Substitutions in a nanobody directed at a Bacteroidota inorganic diphosphatase

Target, inorganic diphosphatase: MINPWHDVSIGPNSPEYVTGVIEIPKGSKGKYELDKESGMLLLDRVLFSAVHYPANYGFIPQTFCEDHDPLDILIISQIDIPSMTLVKAKVIGVMRMIDGGEADDKIIAVAADDQSVNYYEDISELPPHLMKETHRFFRGL

Starting nanobody, numbered sequentially along the chain: QVQLVESGGGLVQAGGSLRLSCAASGFTVSNFISYWYRQAPGKEREWVAAIYLNSSLIEYADSVKGRFTISRDNAKNTVYLQMNSLKPEDTAVYYCYVIGSGKYWGQGTQVTVSA

Computed backbone of the complex, before any changes:
């Protein structure tokens, strides 16, 4: 079985551009995770509340070279991007989750080929409500 | 009061070693993706190395892989670039760059490798 995260490069124009693999589309109420062994998506759960994923969510395939889980990435786009889609993304920041136990950092990026968002260079340029909603979503998850 | 200050550059003969330091103040550097870039005279700035967050990826440009090592000392809030087996083509101004809750560049430190 070919696993998408083992066979995908980090990106053609490192360092600010990476390739992300989408697991969960924007707006999804389903929490999907890539199953390492099968290479397929596993439905981990349906979210309990009325909340939905605030942006397309996935991982950076080769950020885990030594049998650790890859880094999580949120890819901002005007569209809902289907699961298992490779997306060229421009990294614009990091959102750090402070939960008192373990760090759960999210790479924040914009879809490089989406002209509605690709002009953002910094997380501070995003609509303020988007980042507040995103932070609240992951705290409540 | 955010600041990145590079140090450790200088003149070295080919085959030699240098260690660059990038001291951060005003923020916690381990919360940022940290990079080294360099710019040789008359050339575009190019990426050299990256170290992602605390438990994440370390990557190098092909031209330096095996010779350069990026690292971070969280207690000193400092990112390092250990440069071994230096070549004249490594001559450049080396810049520290970080991405996190903001984006910051250092002012650069000159590295000159003589034949």
């Amino acid at each position: 079985m070919i696993n998408p995260w083992h066979d995908v490069s980090i990106g053609p124009n490192s360092p600010e551009y990476v390739t992300g693999v989408i697991e969960i589309p924007k707006g999804s109420k389903g929490k999907y995770e890539l199953d390492k062994e099968s290479g397929m998506l596993l439905l981990d759960r349906v979210l309990f509340s009325a909340v939905h994923y605030p942006a397309n969510y996935g991982f950076i395939p080769q950020t885990f070279c030594e049998d650790h889980d890859p880094l999580d990435i949120l890819i901002i786009s005007q569209i809902d991007i289907p699961s298992m889609t490779l997306v060229k993304a421009k990294v614009i920041g990091v959102m750090r989750m402070i939960d008192g136990g373990e760090a759960d950092d999210k790479i924040i990026a914009v879809a490089a080929d989406d002209q509605s968002v690709n002009y953002y260079e910094d997380i501070s340029e995003l609509p303020p409500h988007l980042m507040k909603e995103t932070h609240r979503f992951f705290r409540g998850l | 009061q955010v600041q990145l200050v590079e140090s450790g550059g200088g003149l070295v003969q080919a085959g030699g070693s240098l260690r660059l330091s990038c001291a951060a103040s005003g923020f916690t550097v381990s919360n940022f993706i940290s990079y080294w870039y360099r710019q040789a005279p008359g050339k575009e700035r190019e990426w050299v190395a990256a170290i992602y967050l605390n438990s994440s990826l370390i990557e190098y440009a092909d031209s330096v892989k095996g010779r350069f090592t990026i690292s971070r000392d969280n207690a000193k809030n400092t990112v390092y670039l250990q440069m071994n087996s230096l070549k004249p083509e490594d001559t450049a101004v080396y810049y520290c760059y970080v991405i996190g809750s903001g984006k910051y560049w250092g002012q650069g430190t000159q590295v000159t490798v003589s034949a």

All structures and binding outcomes described here were computed, and none was measured.

Design 1. G100P was made in CDR3 of the starting nanobody, where G100 shared a backbone hydrogen bond with V94 on a target strand. Carrying G100P, the binder was predicted to attach far less firmly, and no reliable pose emerged. Proline lacks an amide hydrogen and restricts the backbone, which may have prevented pairing with the strand. The starting sequence remained the parent.

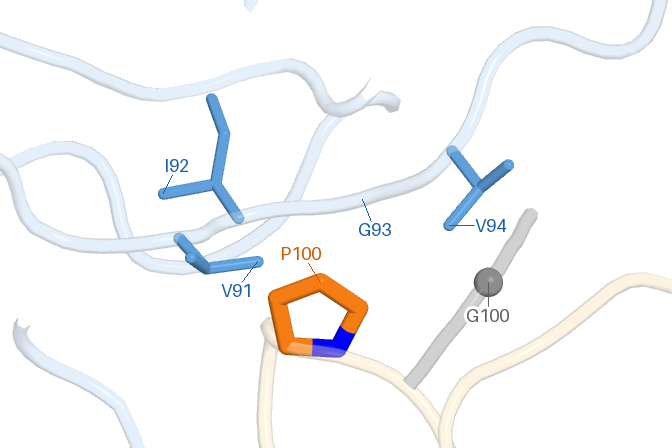
G100P laid onto the parent's pose near target V91 to V94, with the old side chain gray, the new one orange and target residues blue. The close-ups each come from a single predicted structure, whose polar contacts are dashed; the description keeps to bonds found in a majority of the models.

Design 2. Y35G in CDR1 was combined with G100I. Y35 had rested against target P15 and hydrogen-bonded to its backbone, while G100 had paired with target V94. Per the model, the pair probably impaired recognition severely. The binder could not be placed with confidence, so the loss of the aromatic ring could not be separated from the added bulk at position 100. Both substitutions were discarded.

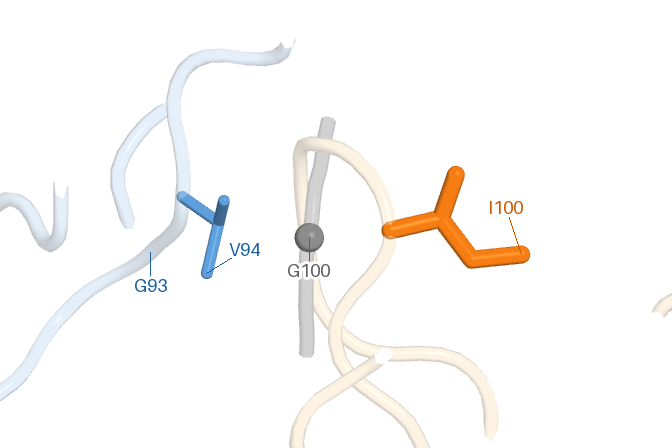
G100I beside target G93 and V94.

Design 3. Y52W and S56A altered two CDR2 residues that both touched L71 in a target loop. Introducing them increased the predicted affinity, and both entered the parent sequence. W52 reached target V18, I60 and I107 as well as L71, and A56 lay against target T63 and L71. The larger indole plausibly covered more of this hydrophobic patch, although this design did not separate the two contributions.

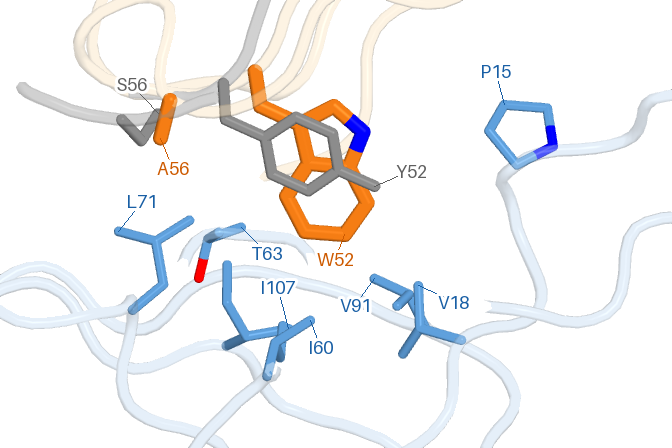
Y52W and S56A with target P15, V18, I60, T63, L71, V91 and I107.

Design 4. I99L changed a CDR3 residue that contacted target G93. In comparison to the parent sequence, this binder showed a predicted gain in affinity, and L99 was retained. It lay along target V91, I92 and G93, suggesting that branching farther from the backbone suited the strand better. Elsewhere, binder A56 gained a backbone hydrogen bond with target F64, and binder K103 lost its bond to the backbone of target E121.

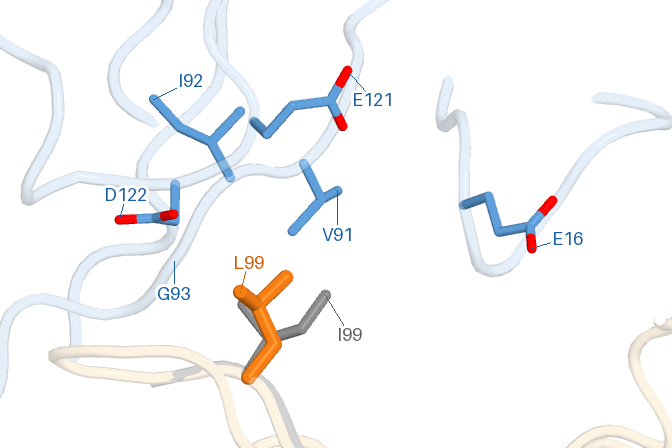
I99L with target V91, I92, G93 and neighboring residues.

Design 5. G100Y placed an aromatic residue at the glycine that paired with target V94. With it, the binder was expected to attach much less firmly, and G100 was kept. Y100 preserved the backbone bond and touched target V94 and R96, but CDR2 lost contacts with target P15 and F64. Together with the proline and isoleucine designs, this suggested that the site needed glycine's small size or flexibility as well as the hydrogen bond.

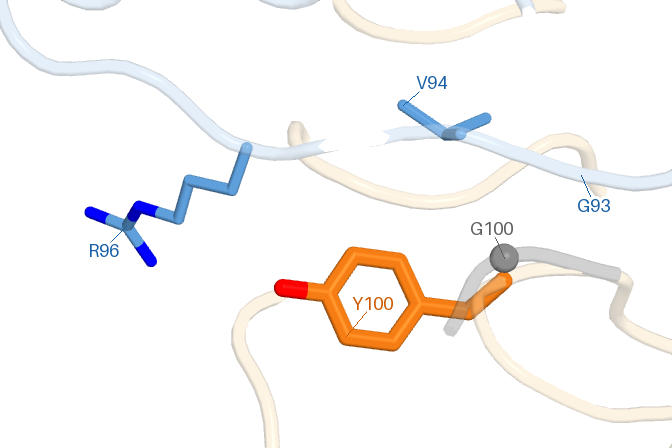
G100Y with target G93, V94 and R96.

Design 6. L57F and E59W were made in CDR2, where L57 had touched target I10 and E59 had hydrogen-bonded to target S14. The model indicated that they probably impaired recognition, and neither was adopted. F57 lay against target T63, E66 and L71, whereas W59 found no stable partner. Losing the polar link to S14 may have contributed, as may the loss of the CDR2 contacts with target P15 and F64.

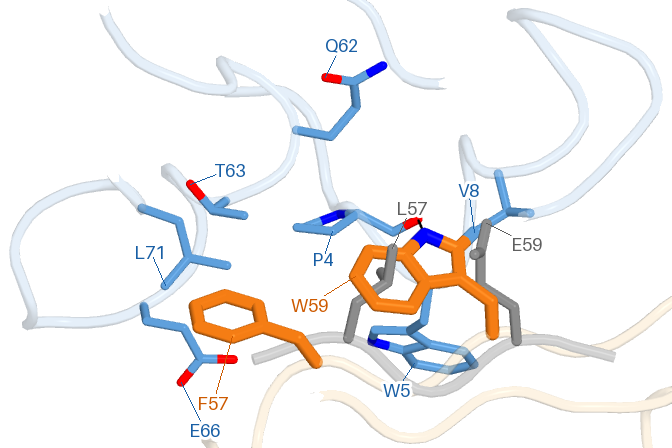
L57F and E59W with target residues including T63, E66 and L71.

Design 7. L99M replaced the leucine lying along target V91, I92 and G93. Its introduction decreased the computed affinity, so leucine stayed. M99 kept all three contacts and also reached target E16, leaving no missing contact to explain the decline. The more flexible, unbranched chain may have fitted the strand less snugly.

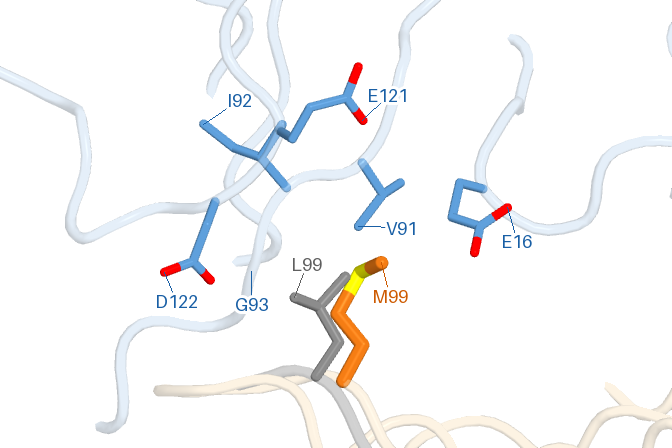
L99M with target E16, V91, I92 and G93.

Design 8. A50G in CDR2 was paired with S101R in CDR3. A50 had contacted target P15, and S101 had only grazed target V94 and the helical I123. Relative to the parent sequence, the binder showed a large predicted loss of affinity and had no dependable pose. Either the missing methyl group or a long, charged chain near hydrophobic residues could have been responsible. Neither was carried forward.

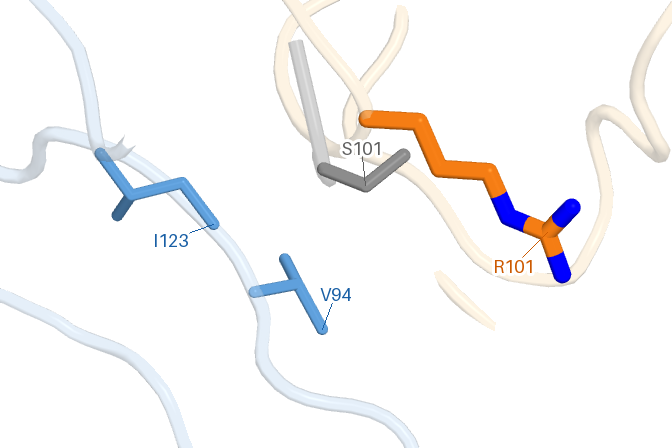
S101R laid onto the parent's pose near target V94 and I123.

Design 9. N31S in CDR1 was combined with E59R. N31 had hydrogen-bonded to target R96, and E59 to target S14. Carrying both, the binder was predicted to attach more firmly, and it became the parent sequence. S31 bonded to target D105 as well as R96. R59 bonded to the backbone of target P12, S14 and Y17, while framework W47 of the binder gained contact with target N13 and S14. Arginine's several hydrogen-bond donors probably suited the carbonyls along this loop, although the two substitutions were not separated here.

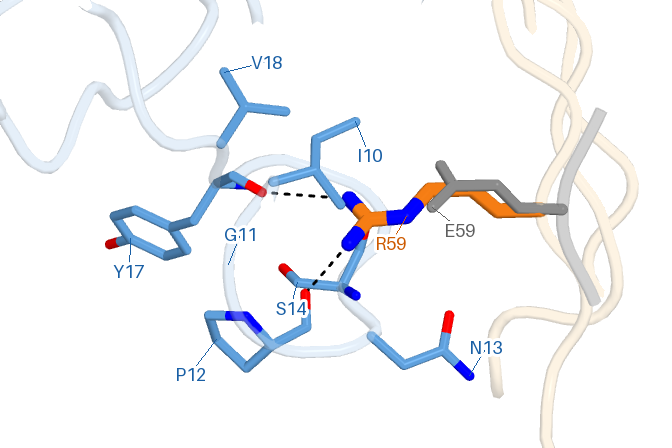
E59R with target residues including P12, N13, S14 and Y17.

Design 10. L53P in CDR2 was made with S101T. L53 had contacted target L71, V94 and I107, while S101 had brushed target V94. According to the model, the pair probably left recognition intact, and the parent sequence was unchanged. P53 touched only V94, and T101 made only marginal contact with target V94 and I123. The wider reach of leucine therefore seemed dispensable.

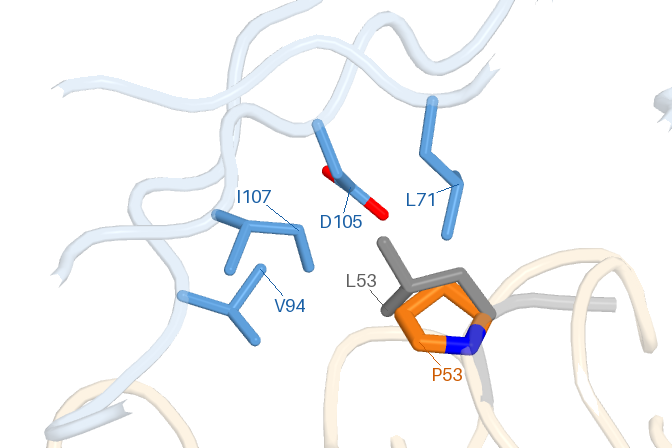
L53P with target L71, V94, D105 and I107.

Design 11. R59E restored glutamate in place of the arginine bonded to the backbone of target P12, S14 and Y17. This substitution decreased the predicted affinity, and R59 was kept. E59 bonded only to S14, and the hydrogen bonds from binder S31 to target D105 and from binder Y35 to target P15 disappeared. This single reversion supported a contribution from arginine itself, probably because a carboxylate cannot donate hydrogen bonds to backbone carbonyls.

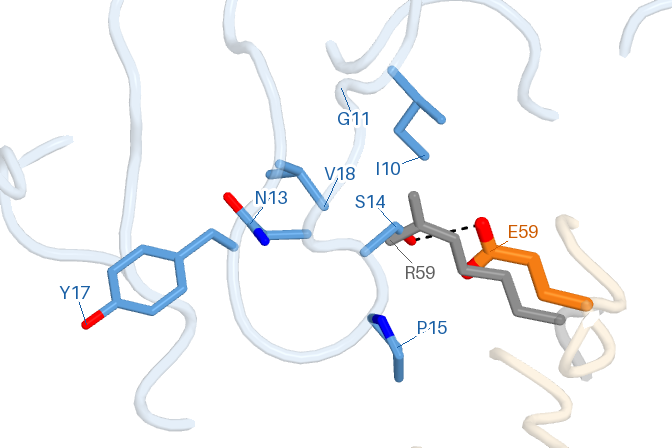
R59E with target residues including N13, S14, P15 and Y17.

Design 12. N54G in CDR2 was paired with S101T, at positions that only skimmed target E66 and V94, respectively. Compared with the parent sequence, the binder showed a modelled loss of affinity and was set aside. G54 had no persistent contact, T101 remained peripheral, and binder D62 lost a hydrogen bond to target N13. The local contacts offered no clear explanation.

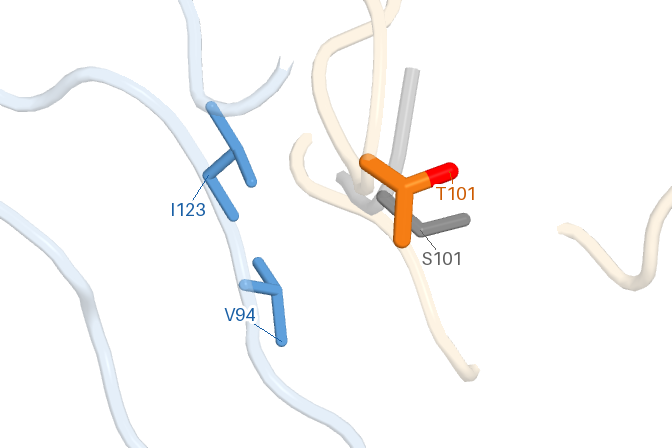
S101T with target V94 and I123.

Design 13. L53P and N54G replaced the leucine on target L71, V94 and I107 and the asparagine at the edge of target E66. With both, the binder was expected to attach about as firmly as before, and neither was adopted. P53 retained V94 and I107, G54 grazed target F64 and E66, and binder F32 gained contact with V94. Both N54G and S101T had thus been tolerated alongside P53, so neither alone clearly accounted for design 12.

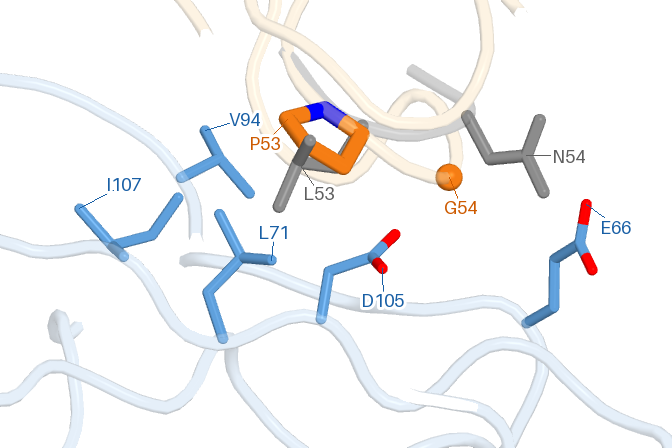
L53P and N54G with target E66, L71, V94, D105 and I107.

Design 14. A56S and R59E changed the alanine on target L71 and the arginine bonded to the backbone of target P12, S14 and Y17. Per the model, they probably impaired recognition greatly, and both were rejected. S56 touched target T63 instead of L71, E59 scarcely reached target P15, and binder W47 lost contact with target N13 and S14. The decline was larger than with R59E alone, suggesting that nonpolar alanine suited L71 better than serine did.

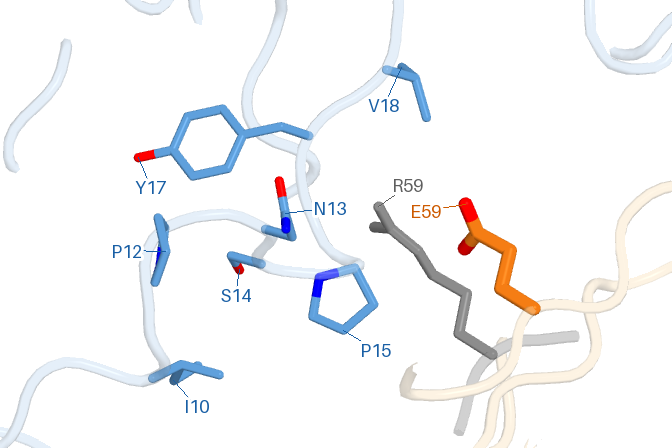
R59E with target residues including P12, S14, P15 and Y17.

Design 15. F32Y in CDR1 was combined with L53P. F32 had no consistent target contact, whereas L53 lay on target L71, V94 and I107. Introducing the pair left the predicted affinity about the same, and the parent sequence stood. Y32 touched V94 while P53 touched only I107, so one contact may have offset the loss of others.

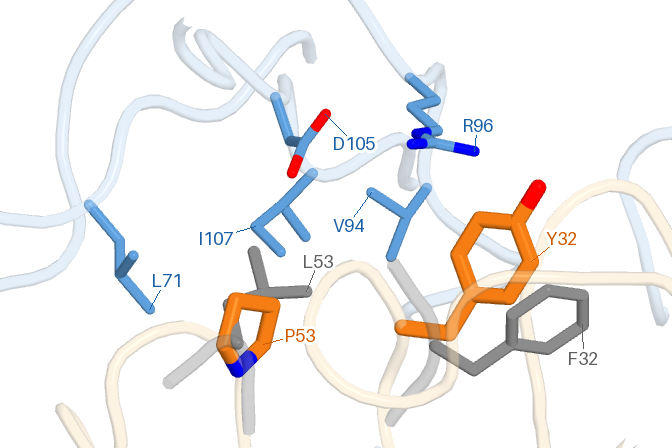
L53P and F32Y with target L71, V94, R96, D105 and I107.

Design 16. W52Y and L99A reduced two side chains. W52 had spanned target V18, I60, L71, V91 and I107, and L99 had covered target V91 to G93. Against the parent sequence, this binder showed a computed loss of affinity and was not kept. Y52 reached only L71 and I107, and A99 only grazed target V94. Reduced hydrophobic coverage was the likely cause, though each substitution's share was unknown.

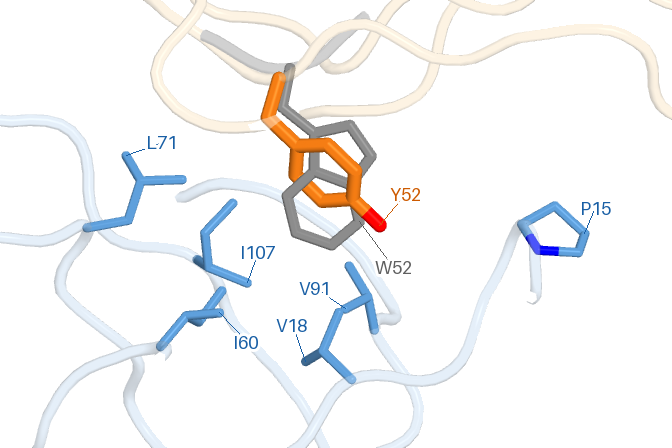
W52Y with target P15, V18, I60, L71, V91 and I107.

Design 17. L53W enlarged the residue lying on target L71, V94 and I107. Carrying it, the binder was predicted to attach less firmly, and L53 was retained. W53 kept those contacts and added target D105, while binder R59 no longer rested against target N13. Since the smaller proline had been tolerated, the indole may have crowded the site or sat poorly beside the aspartate.

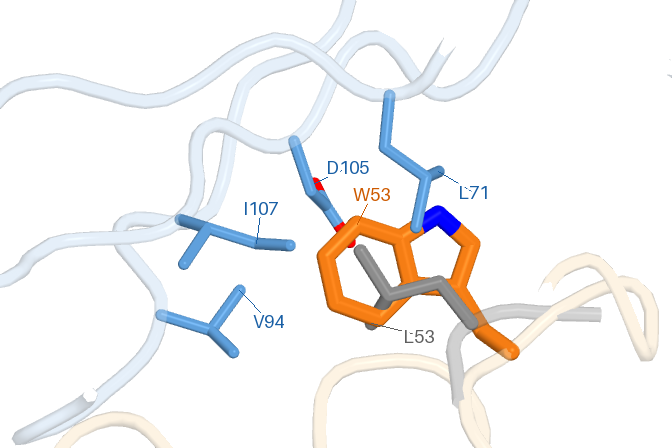
L53W with target L71, V94, D105 and I107.

Design 18. L53P was paired with S55G in CDR2. L53 had touched target L71, V94 and I107, and S55 had no lasting target contact. The model indicated that recognition was probably left intact, and the parent sequence was kept. P53 contacted V94 and I107, G55 stayed clear of the target, and binder R59 traded its bond to target S14 for one to N13. The small hydrophobic ring again seemed sufficient.

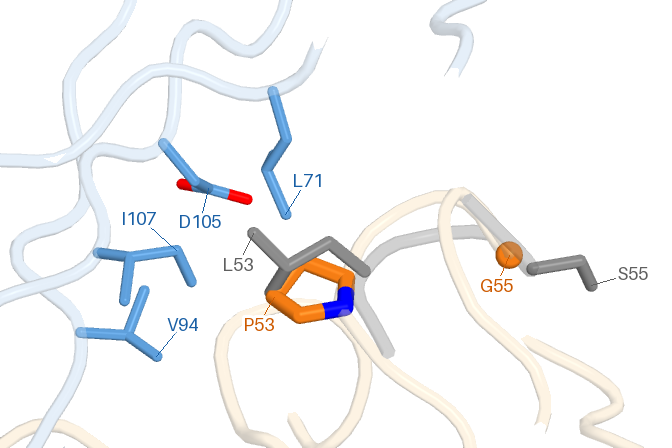
L53P and S55G with target L71, V94, D105 and I107.

The best sequence overall was design 9, which carried N31S, Y52W, S56A, E59R and I99L. It had a confidently modelled interface and was predicted to bind far better than the starting nanobody.

Final nanobody: QVQLVESGGGLVQAGGSLRLSCAASGFTVSSFISYWYRQAPGKEREWVAAIWLNSALIRYADSVKGRFTISRDNAKNTVYLQMNSLKPEDTAVYYCYVLGSGKYWGQGTQVTVSA

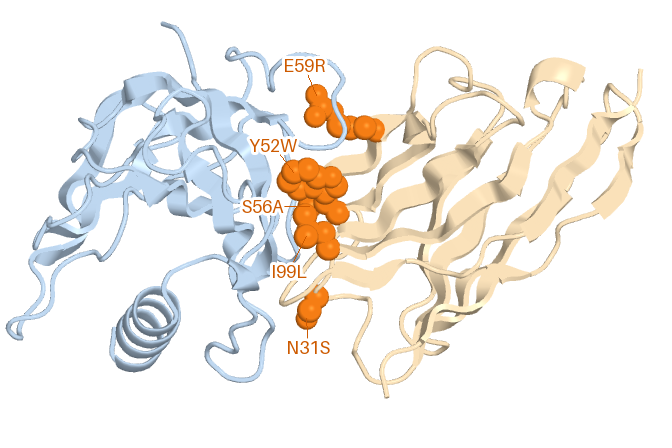
The final complex, with the target pale blue, the binder pale orange and side chains that differ from the start as orange spheres.

The predictions favored a binder that covered the target's hydrophobic surface and hydrogen-bonded to its backbone. Along target V91 to V94, they favored leucine at binder position 99, over isoleucine or methionine, and glycine at 100. On the patch around target V18, I60, L71 and I107, they favored tryptophan at 52, alanine at 56 and a modest hydrophobic residue, leucine or proline, at 53. At target P12 to Y17, they favored arginine at 59, supported in the model by binder Y35 and W47. Binder S31 bonded to target R96 and D105, and binder K103 formed a salt bridge with target D122, but neither was changed alone.

The predictions argued against replacing G100, placing tryptophan at 53 or returning glutamate to 59. Glycine at 35 or 50, phenylalanine at 57, tryptophan at 59 and arginine at 101 appeared only in unfavorable pairs and were therefore suspect. Additional contacts did not by themselves improve predicted binding.